The target was a group-specific protein from Bacillaceae.

Target sequence: MFDLEALKEMRRQADEISYACMSRQFFRDEKSLKQALDHICRTLGMFTDMEIKKLKGENIPYDPQSYMRGRMSLAYNAVMNSQEDDQYPA

Starting nanobody, numbered sequentially along the chain: QVQLQESGGGLVQAGSSLRLACAATGSTDDIFIMGWYRQAPGKQRGMVAIIIRNGGTKYADSVKGRFTISRDNAKNTVYLQMNSLKPEDTATYYCHAVALLSVGFGPLAIDYWGQGTQVTVSS

All structures and effects reported here were predicted computationally, and real binding may differ.

## Round 1

The substitutions R53->T/P107->L were strongly disfavored by the calculation. In the starting design, R53 in CDR2 formed a salt bridge with target E16 and lay against target R12 despite their like charges, while P107 in CDR3 rested on target D15 and S18. The variant could not be placed reliably. Losing the charge pair or the rigidity of proline could have been responsible.

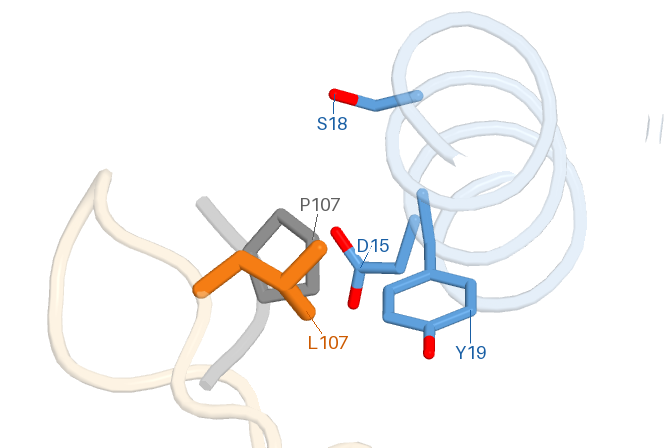
P107->L beside target D15, S18 and Y19, with the old side chain gray, the new one orange and target residues blue. These views use one predicted model apiece and draw its polar contacts as dashes; the text follows the consensus of the predictions, so the two can differ.

## Round 2

I33->A/K58->R made no appreciable predicted difference and was not kept. Alanine gave up the contact that I33 in CDR1 had made with target F26. In CDR2, arginine preserved the hydrogen bond from position 58 to the target's Q25 backbone, added one to the F26 backbone and touched both residues, but approached the like-charged target R28. Gains and losses may have cancelled.

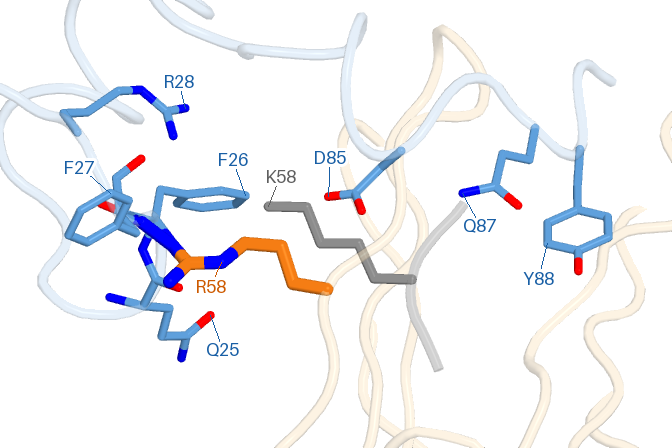
K58->R near target Q25, F26 and R28.

## Round 3

The predicted effect of F32->W/T57->I/L100->E was strongly negative, and no dependable complex emerged. F32 in CDR1 had sat against target E16, Y19, F26 and M80, and L100 in CDR3 against E16 and Y19, whereas T57 in CDR2 had no stable partner. Tryptophan may have crowded its site, and glutamate may have been repelled by the target's D15 and E16.

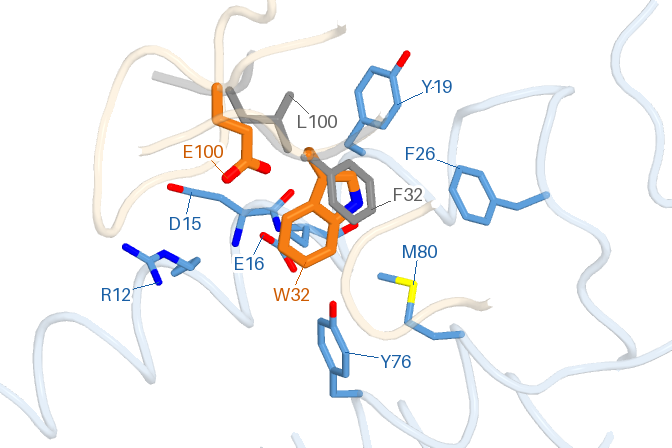
F32->W/L100->E laid onto the earlier design's pose, near target E16, Y19, F26 and M80.

## Round 4

F32->W/S102->L was expected to hurt severely. The binding mode again became uncertain. S102 in CDR3 had touched target R11 and hydrogen-bonded to target D15, a bond that a leucine side chain cannot make. The recurrence of tryptophan cast suspicion on extra bulk at position 32, although it was never tested alone.

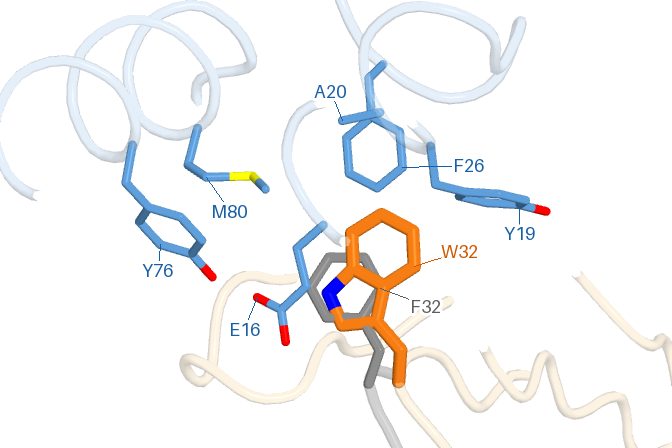
F32->W among target E16, Y19, F26 and M80.

## Round 5

The calculation weighed heavily against R53->V/K58->S, which left the nanobody without a credible placement. Valine could not replace the salt bridge to target E16, and serine was probably too short to reach the target's Q25 backbone as lysine had. As in round 1, a short, uncharged residue at position 53 accompanied the setback.

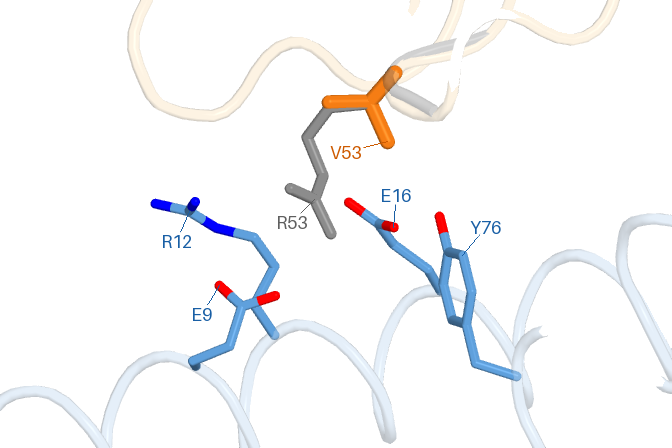
R53->V laid onto the earlier design's pose, near target E9, R12 and E16.

## Round 6

I52->P/G106->F was disfavored. Proline retained the contacts of I52 in CDR2 with target F26 and M80, while phenylalanine in CDR3 only grazed target R11. The nanobody shifted, bringing its M47 and I50 against the target but separating F32 from target F26 and R53 from target R12. Both substitutions restrict backbone geometry, which may explain the movement.

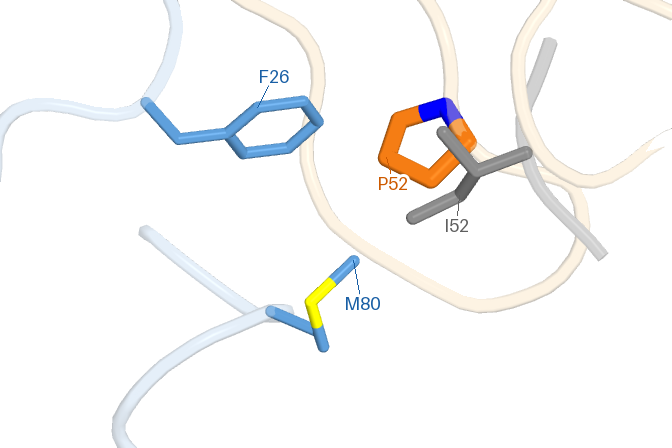
I52->P beside target F26 and M80.

## Round 7

F32->T/I33->G had a large negative predicted effect, with no trustworthy arrangement of the two chains. Both CDR1 side chains had covered target F26, and F32 had also reached target E16, Y19 and M80. Since alanine at position 33 had been tolerated in round 2, loss of the aromatic ring was the likelier cause, though glycine may also have loosened the loop.

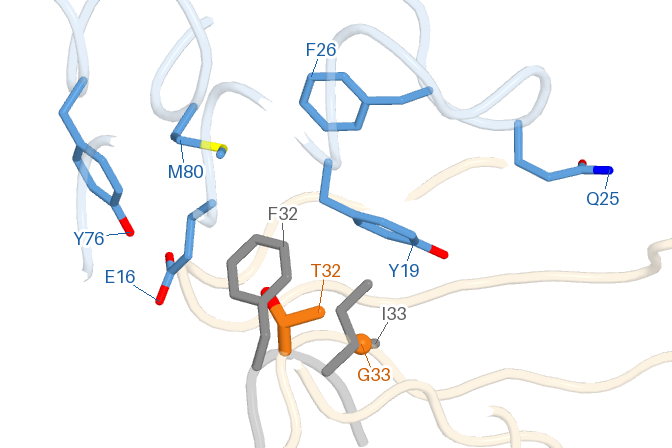
F32->T/I33->G near target E16, Y19, F26 and M80.

## Round 8

S102->H/V103->D was favored by the calculation and became the working design. Histidine kept serine's hydrogen bond to target D15 and its contact with target R11, and additionally lay against D15. A larger polar side chain thus seemed to suit this charged patch. Aspartate made no lasting contact, and the backbone hydrogen bond from position 103 to R11 disappeared, so its contribution was unclear.

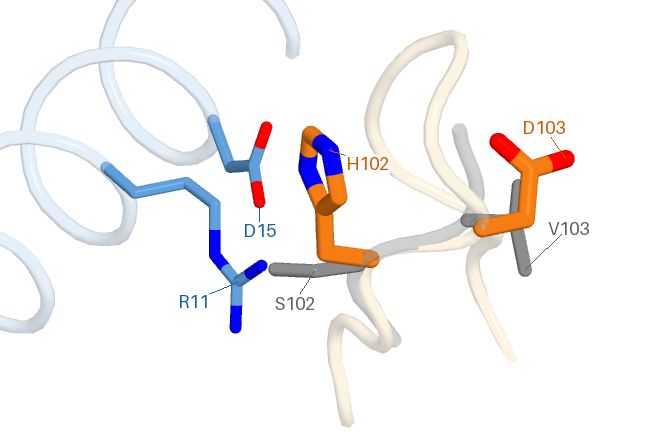
S102->H/V103->D beside target R11 and D15.

## Round 9

G56->V/K58->L was expected to hurt relative to the new working design. Valine gave CDR2 fresh contacts with target Q83 and E84, where glycine had none. Leucine, however, lost lysine's hydrogen bond to the target's Q25 backbone and only skimmed the surface. That loss may have outweighed the added packing.

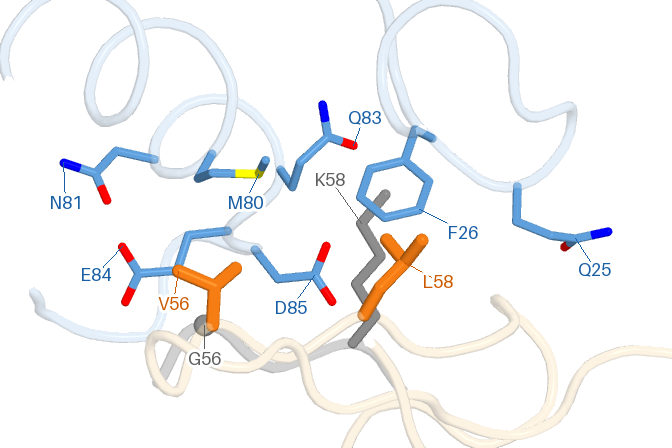
G56->V/K58->L near target Q25, Q83, E84 and D85.

## Round 10

For L100->H/P107->S, the predicted effect was sharply negative, and the complex was no longer well defined. The original CDR3 residues had covered a helical stretch of the target, L100 at E16 and Y19 and P107 at D15 and S18. More polar replacements may have packed poorly there, and serine would also have made the loop more flexible.

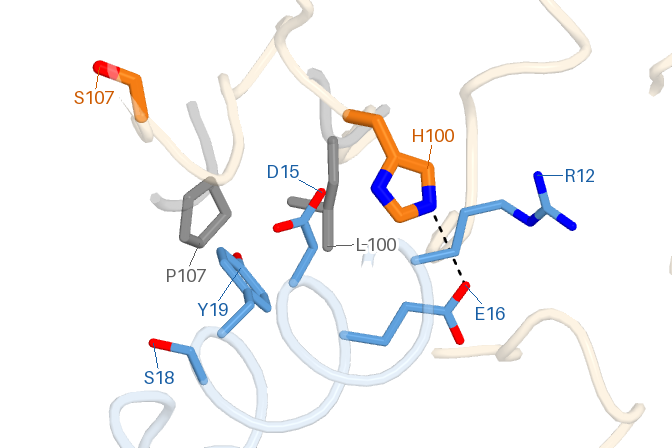
L100->H/P107->S near target D15, E16, S18 and Y19.

## Round 11

The calculation disfavored I52->L/R53->H/N54->G, all in CDR2. Leucine held on to target F26 but not M80, and glycine also gave up contact with M80. Histidine still touched target R12 and E16 and hydrogen-bonded to R12, but the salt bridge to E16 was gone. New backbone hydrogen bonds from CDR1 to R12 apparently did not compensate.

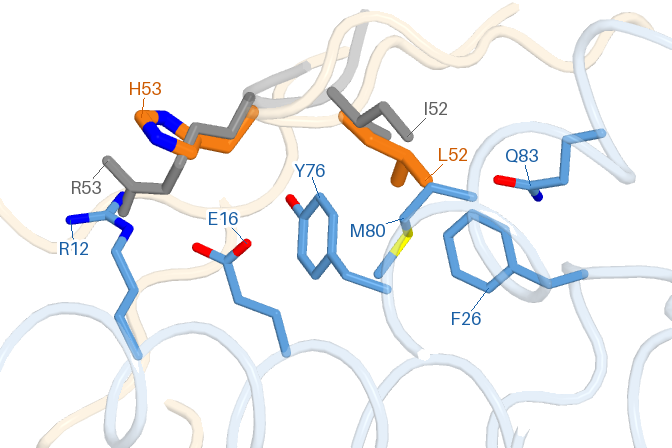
I52->L/R53->H near target R12, E16, F26 and M80.

## Round 12

D30->Y/Y59->R was expected to help, and both substitutions were carried forward. In CDR2, Y59 had only brushed target D85, whereas R59 formed a salt bridge and a backbone hydrogen bond with it. Y30 in CDR1 made slight contact with target R12, but the backbones of its neighbors D29 and I31 now hydrogen-bonded to that arginine, and R53 gained a salt bridge to target E9. Either region could have supplied the benefit.

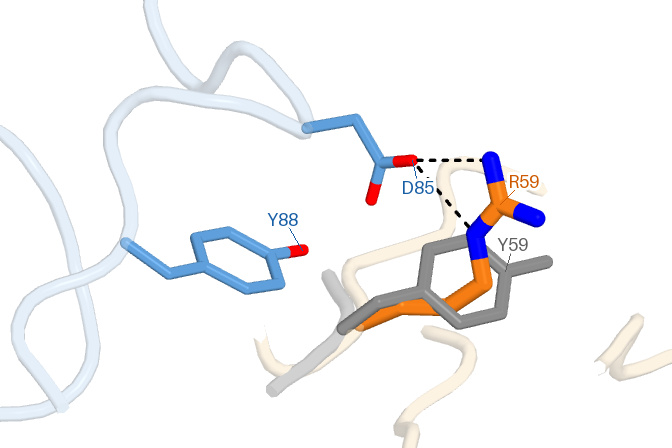
Y59->R beside target D85 and Y88.

## Round 13

F32->Y/N54->Y/K58->R had a negative predicted effect. Y32 kept its contacts with target E16 and Y19 but lost F26 and M80, perhaps because its hydroxyl fitted badly among nonpolar groups. Y54 touched target Y76 as asparagine had, and R58 lost lysine's packing on target Q83. The nanobody moved, drawing I33 and I52 away from target F26 and breaking the hydrogen bond between framework Y37 and target Q25.

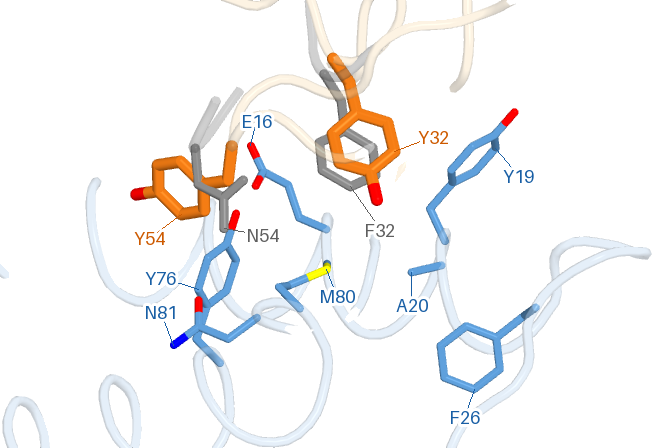
F32->Y/N54->Y near target Y19, F26, Y76 and M80.

## Round 14

R53->V/L100->F/H102->Q was strongly disfavored, and no convincing complex was obtained. Valine removed the salt bridges to target E9 and E16. Phenylalanine may have been too large for leucine's place against target E16 and Y19, while glutamine replaced the histidine ring that engaged target R11 and D15. The individual costs could not be separated.

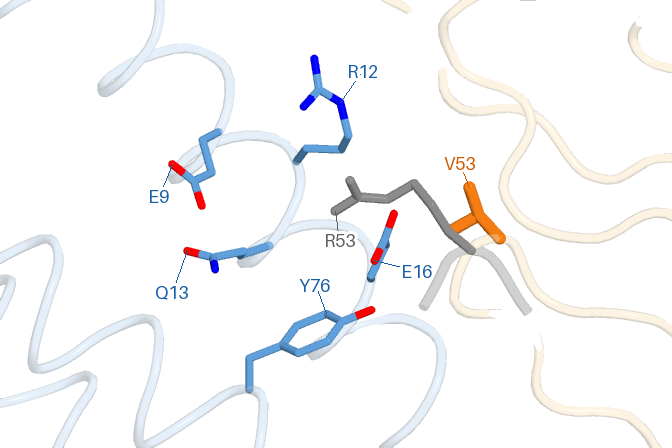
R53->V near target E9, R12 and E16.

## Round 15

The prediction went against K58->L/P107->F. Leucine lost the contact with target Q83 and found little else. Phenylalanine kept proline's contacts with target D15 and S18 and extended to Y19, but nanobody H102 lost both its packing and its hydrogen bond with D15. The larger ring may have gained its contact at the expense of the rest of CDR3.

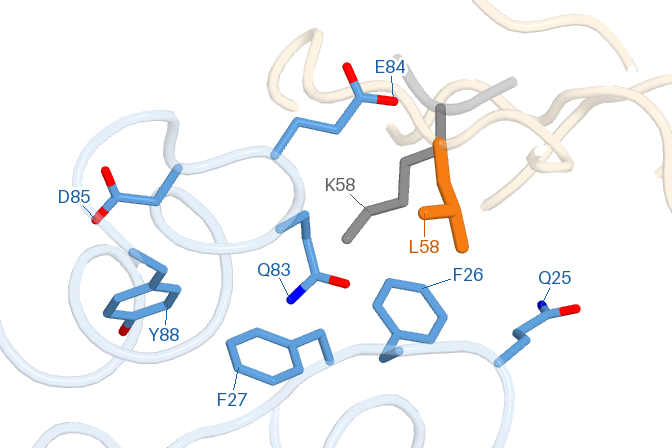
K58->L near target Q25, Q83 and E84.

## Round 16

R59->Y/A99->V was essentially neutral in the calculation, so the working design stood. Restoring tyrosine removed the salt bridge and backbone hydrogen bond to target D85, and position 99 in CDR3 had no stable partner before or after. The D85 pairing therefore appeared dispensable, unless offset by other changes such as the firmer contact of nanobody Y30 with target R12.

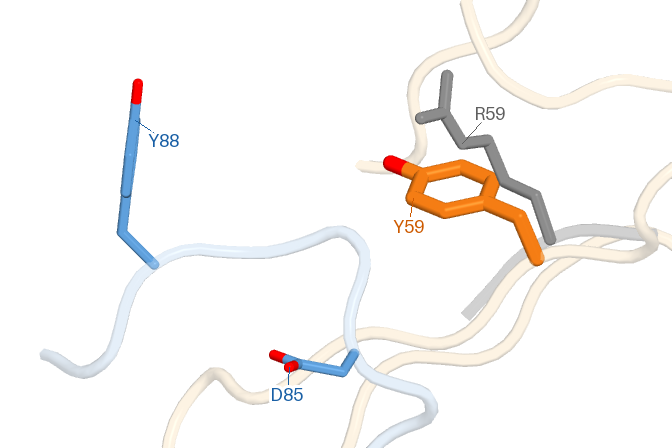
R59->Y beside target D85 and Y88.

## Round 17

The predicted effect of G56->V/L100->V/L101->I was positive, and the variant became the working design. V56 lay against target M80, N81, Q83 and E84, which glycine had not engaged, and nearby N54 gained a hydrogen bond to target N77. V100 retained target E16 and Y19 and added D15, while I101 only grazed D15. Compact nonpolar packing plausibly helped. Unlike in round 9, V56 was accompanied by K58, although other residues also differed.

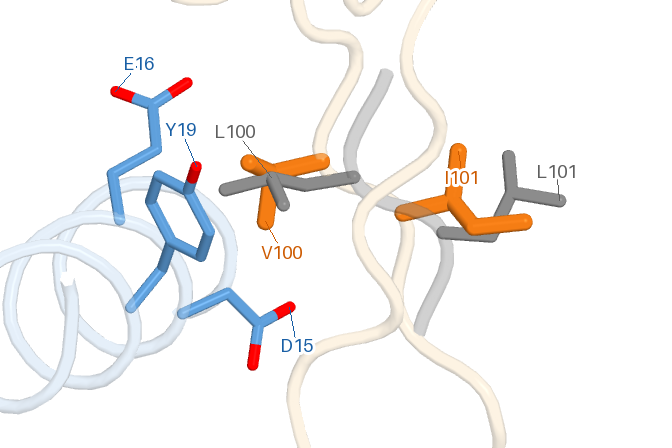
L100->V/L101->I beside target D15, E16 and Y19.

## Round 18

I31->R/V100->T was expected to hurt greatly. The backbone hydrogen bond from position 31 to target R12 vanished, as did the contacts of D29 and Y30 with it, possibly through repulsion between the arginines. Threonine, although similar to valine in shape, made only faint contact with target D15, E16 and Y19, consistent with a preference for a nonpolar side chain there.

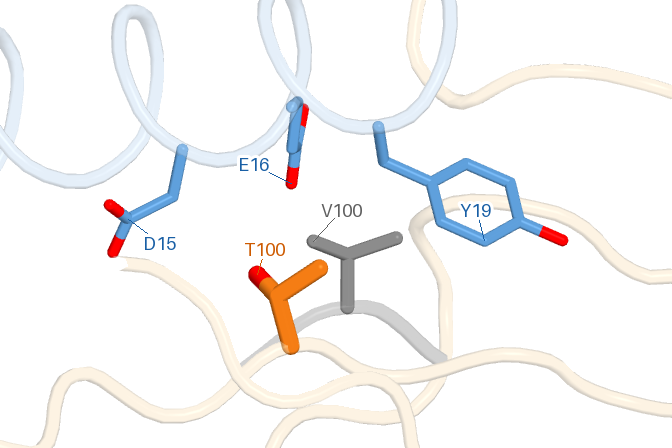
V100->T beside target D15, E16 and Y19.

## Round 19

T57->N/K58->L/P107->I was heavily disfavored by the calculation. Asparagine lost the backbone-to-backbone hydrogen bond that T57 had by now formed with target D85. Leucine settled against target Q83, which lysine had only brushed, and isoleucine added target Y19 to proline's contacts. However, D29, Y30 and I31 all disengaged from target R12, a distant change that the local contacts did not explain.

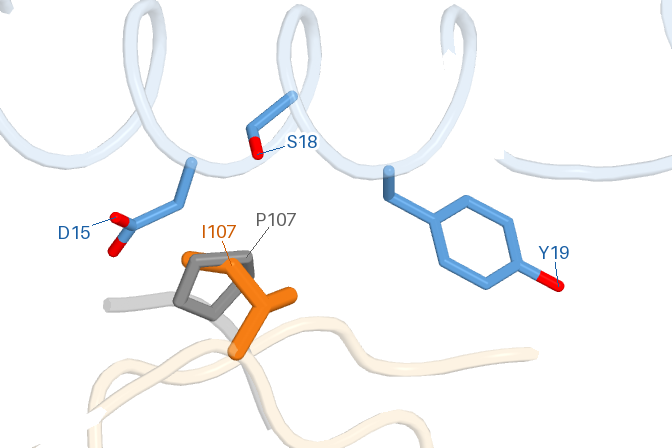
P107->I beside target D15, S18 and Y19.

## The resulting design

The best design was that of round 17, carrying D30->Y/G56->V/Y59->R/L100->V/L101->I/S102->H/V103->D. It was strongly favored over the starting nanobody, although confidence in its predicted interface was only moderate.

Final sequence: QVQLQESGGGLVQAGSSLRLACAATGSTDYIFIMGWYRQAPGKQRGMVAIIIRNGVTKRADSVKGRFTISRDNAKNTVYLQMNSLKPEDTATYYCHAVAVIHDGFGPLAIDYWGQGTQVTVSS

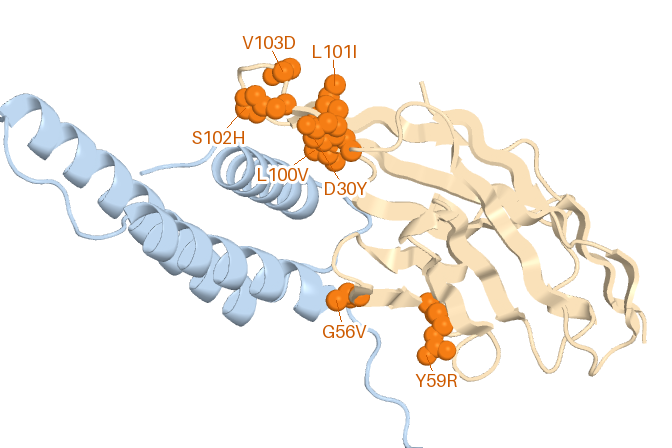
The final complex, with the target pale blue, the nanobody pale orange and the side chains that differ from the start as orange spheres.

## What the predictions favored

Because substitutions were always combined, preferences at single positions remained inferences. The predictions favored a nonpolar center, with nanobody F32 against target E16, Y19, F26 and M80, supported by I52 on F26 and M80. Along the target helix bearing D15, S18 and Y19, they favored an aliphatic valine or leucine at position 100 and proline at 107. Valine at 56 extended the packing toward target N81 and Q83.

Around this center, the calculation preferred arginine at 53 for target E9 and E16, a hydrogen-bonding side chain such as histidine at 102 for target D15, and backbone hydrogen bonds from CDR1 to target R12 and from T57 to target D85. Lysine or arginine appeared acceptable at 58, whereas I33 and R59 seemed less essential.

The changes to avoid were those found only in disfavored variants: replacing F32, even with another aromatic, replacing R53 or P107, placing a polar or aromatic residue at 100 or leucine at 58, and introducing a positive charge at 31 beside target R12. Added local contact was generally not favored when established interactions were lost elsewhere.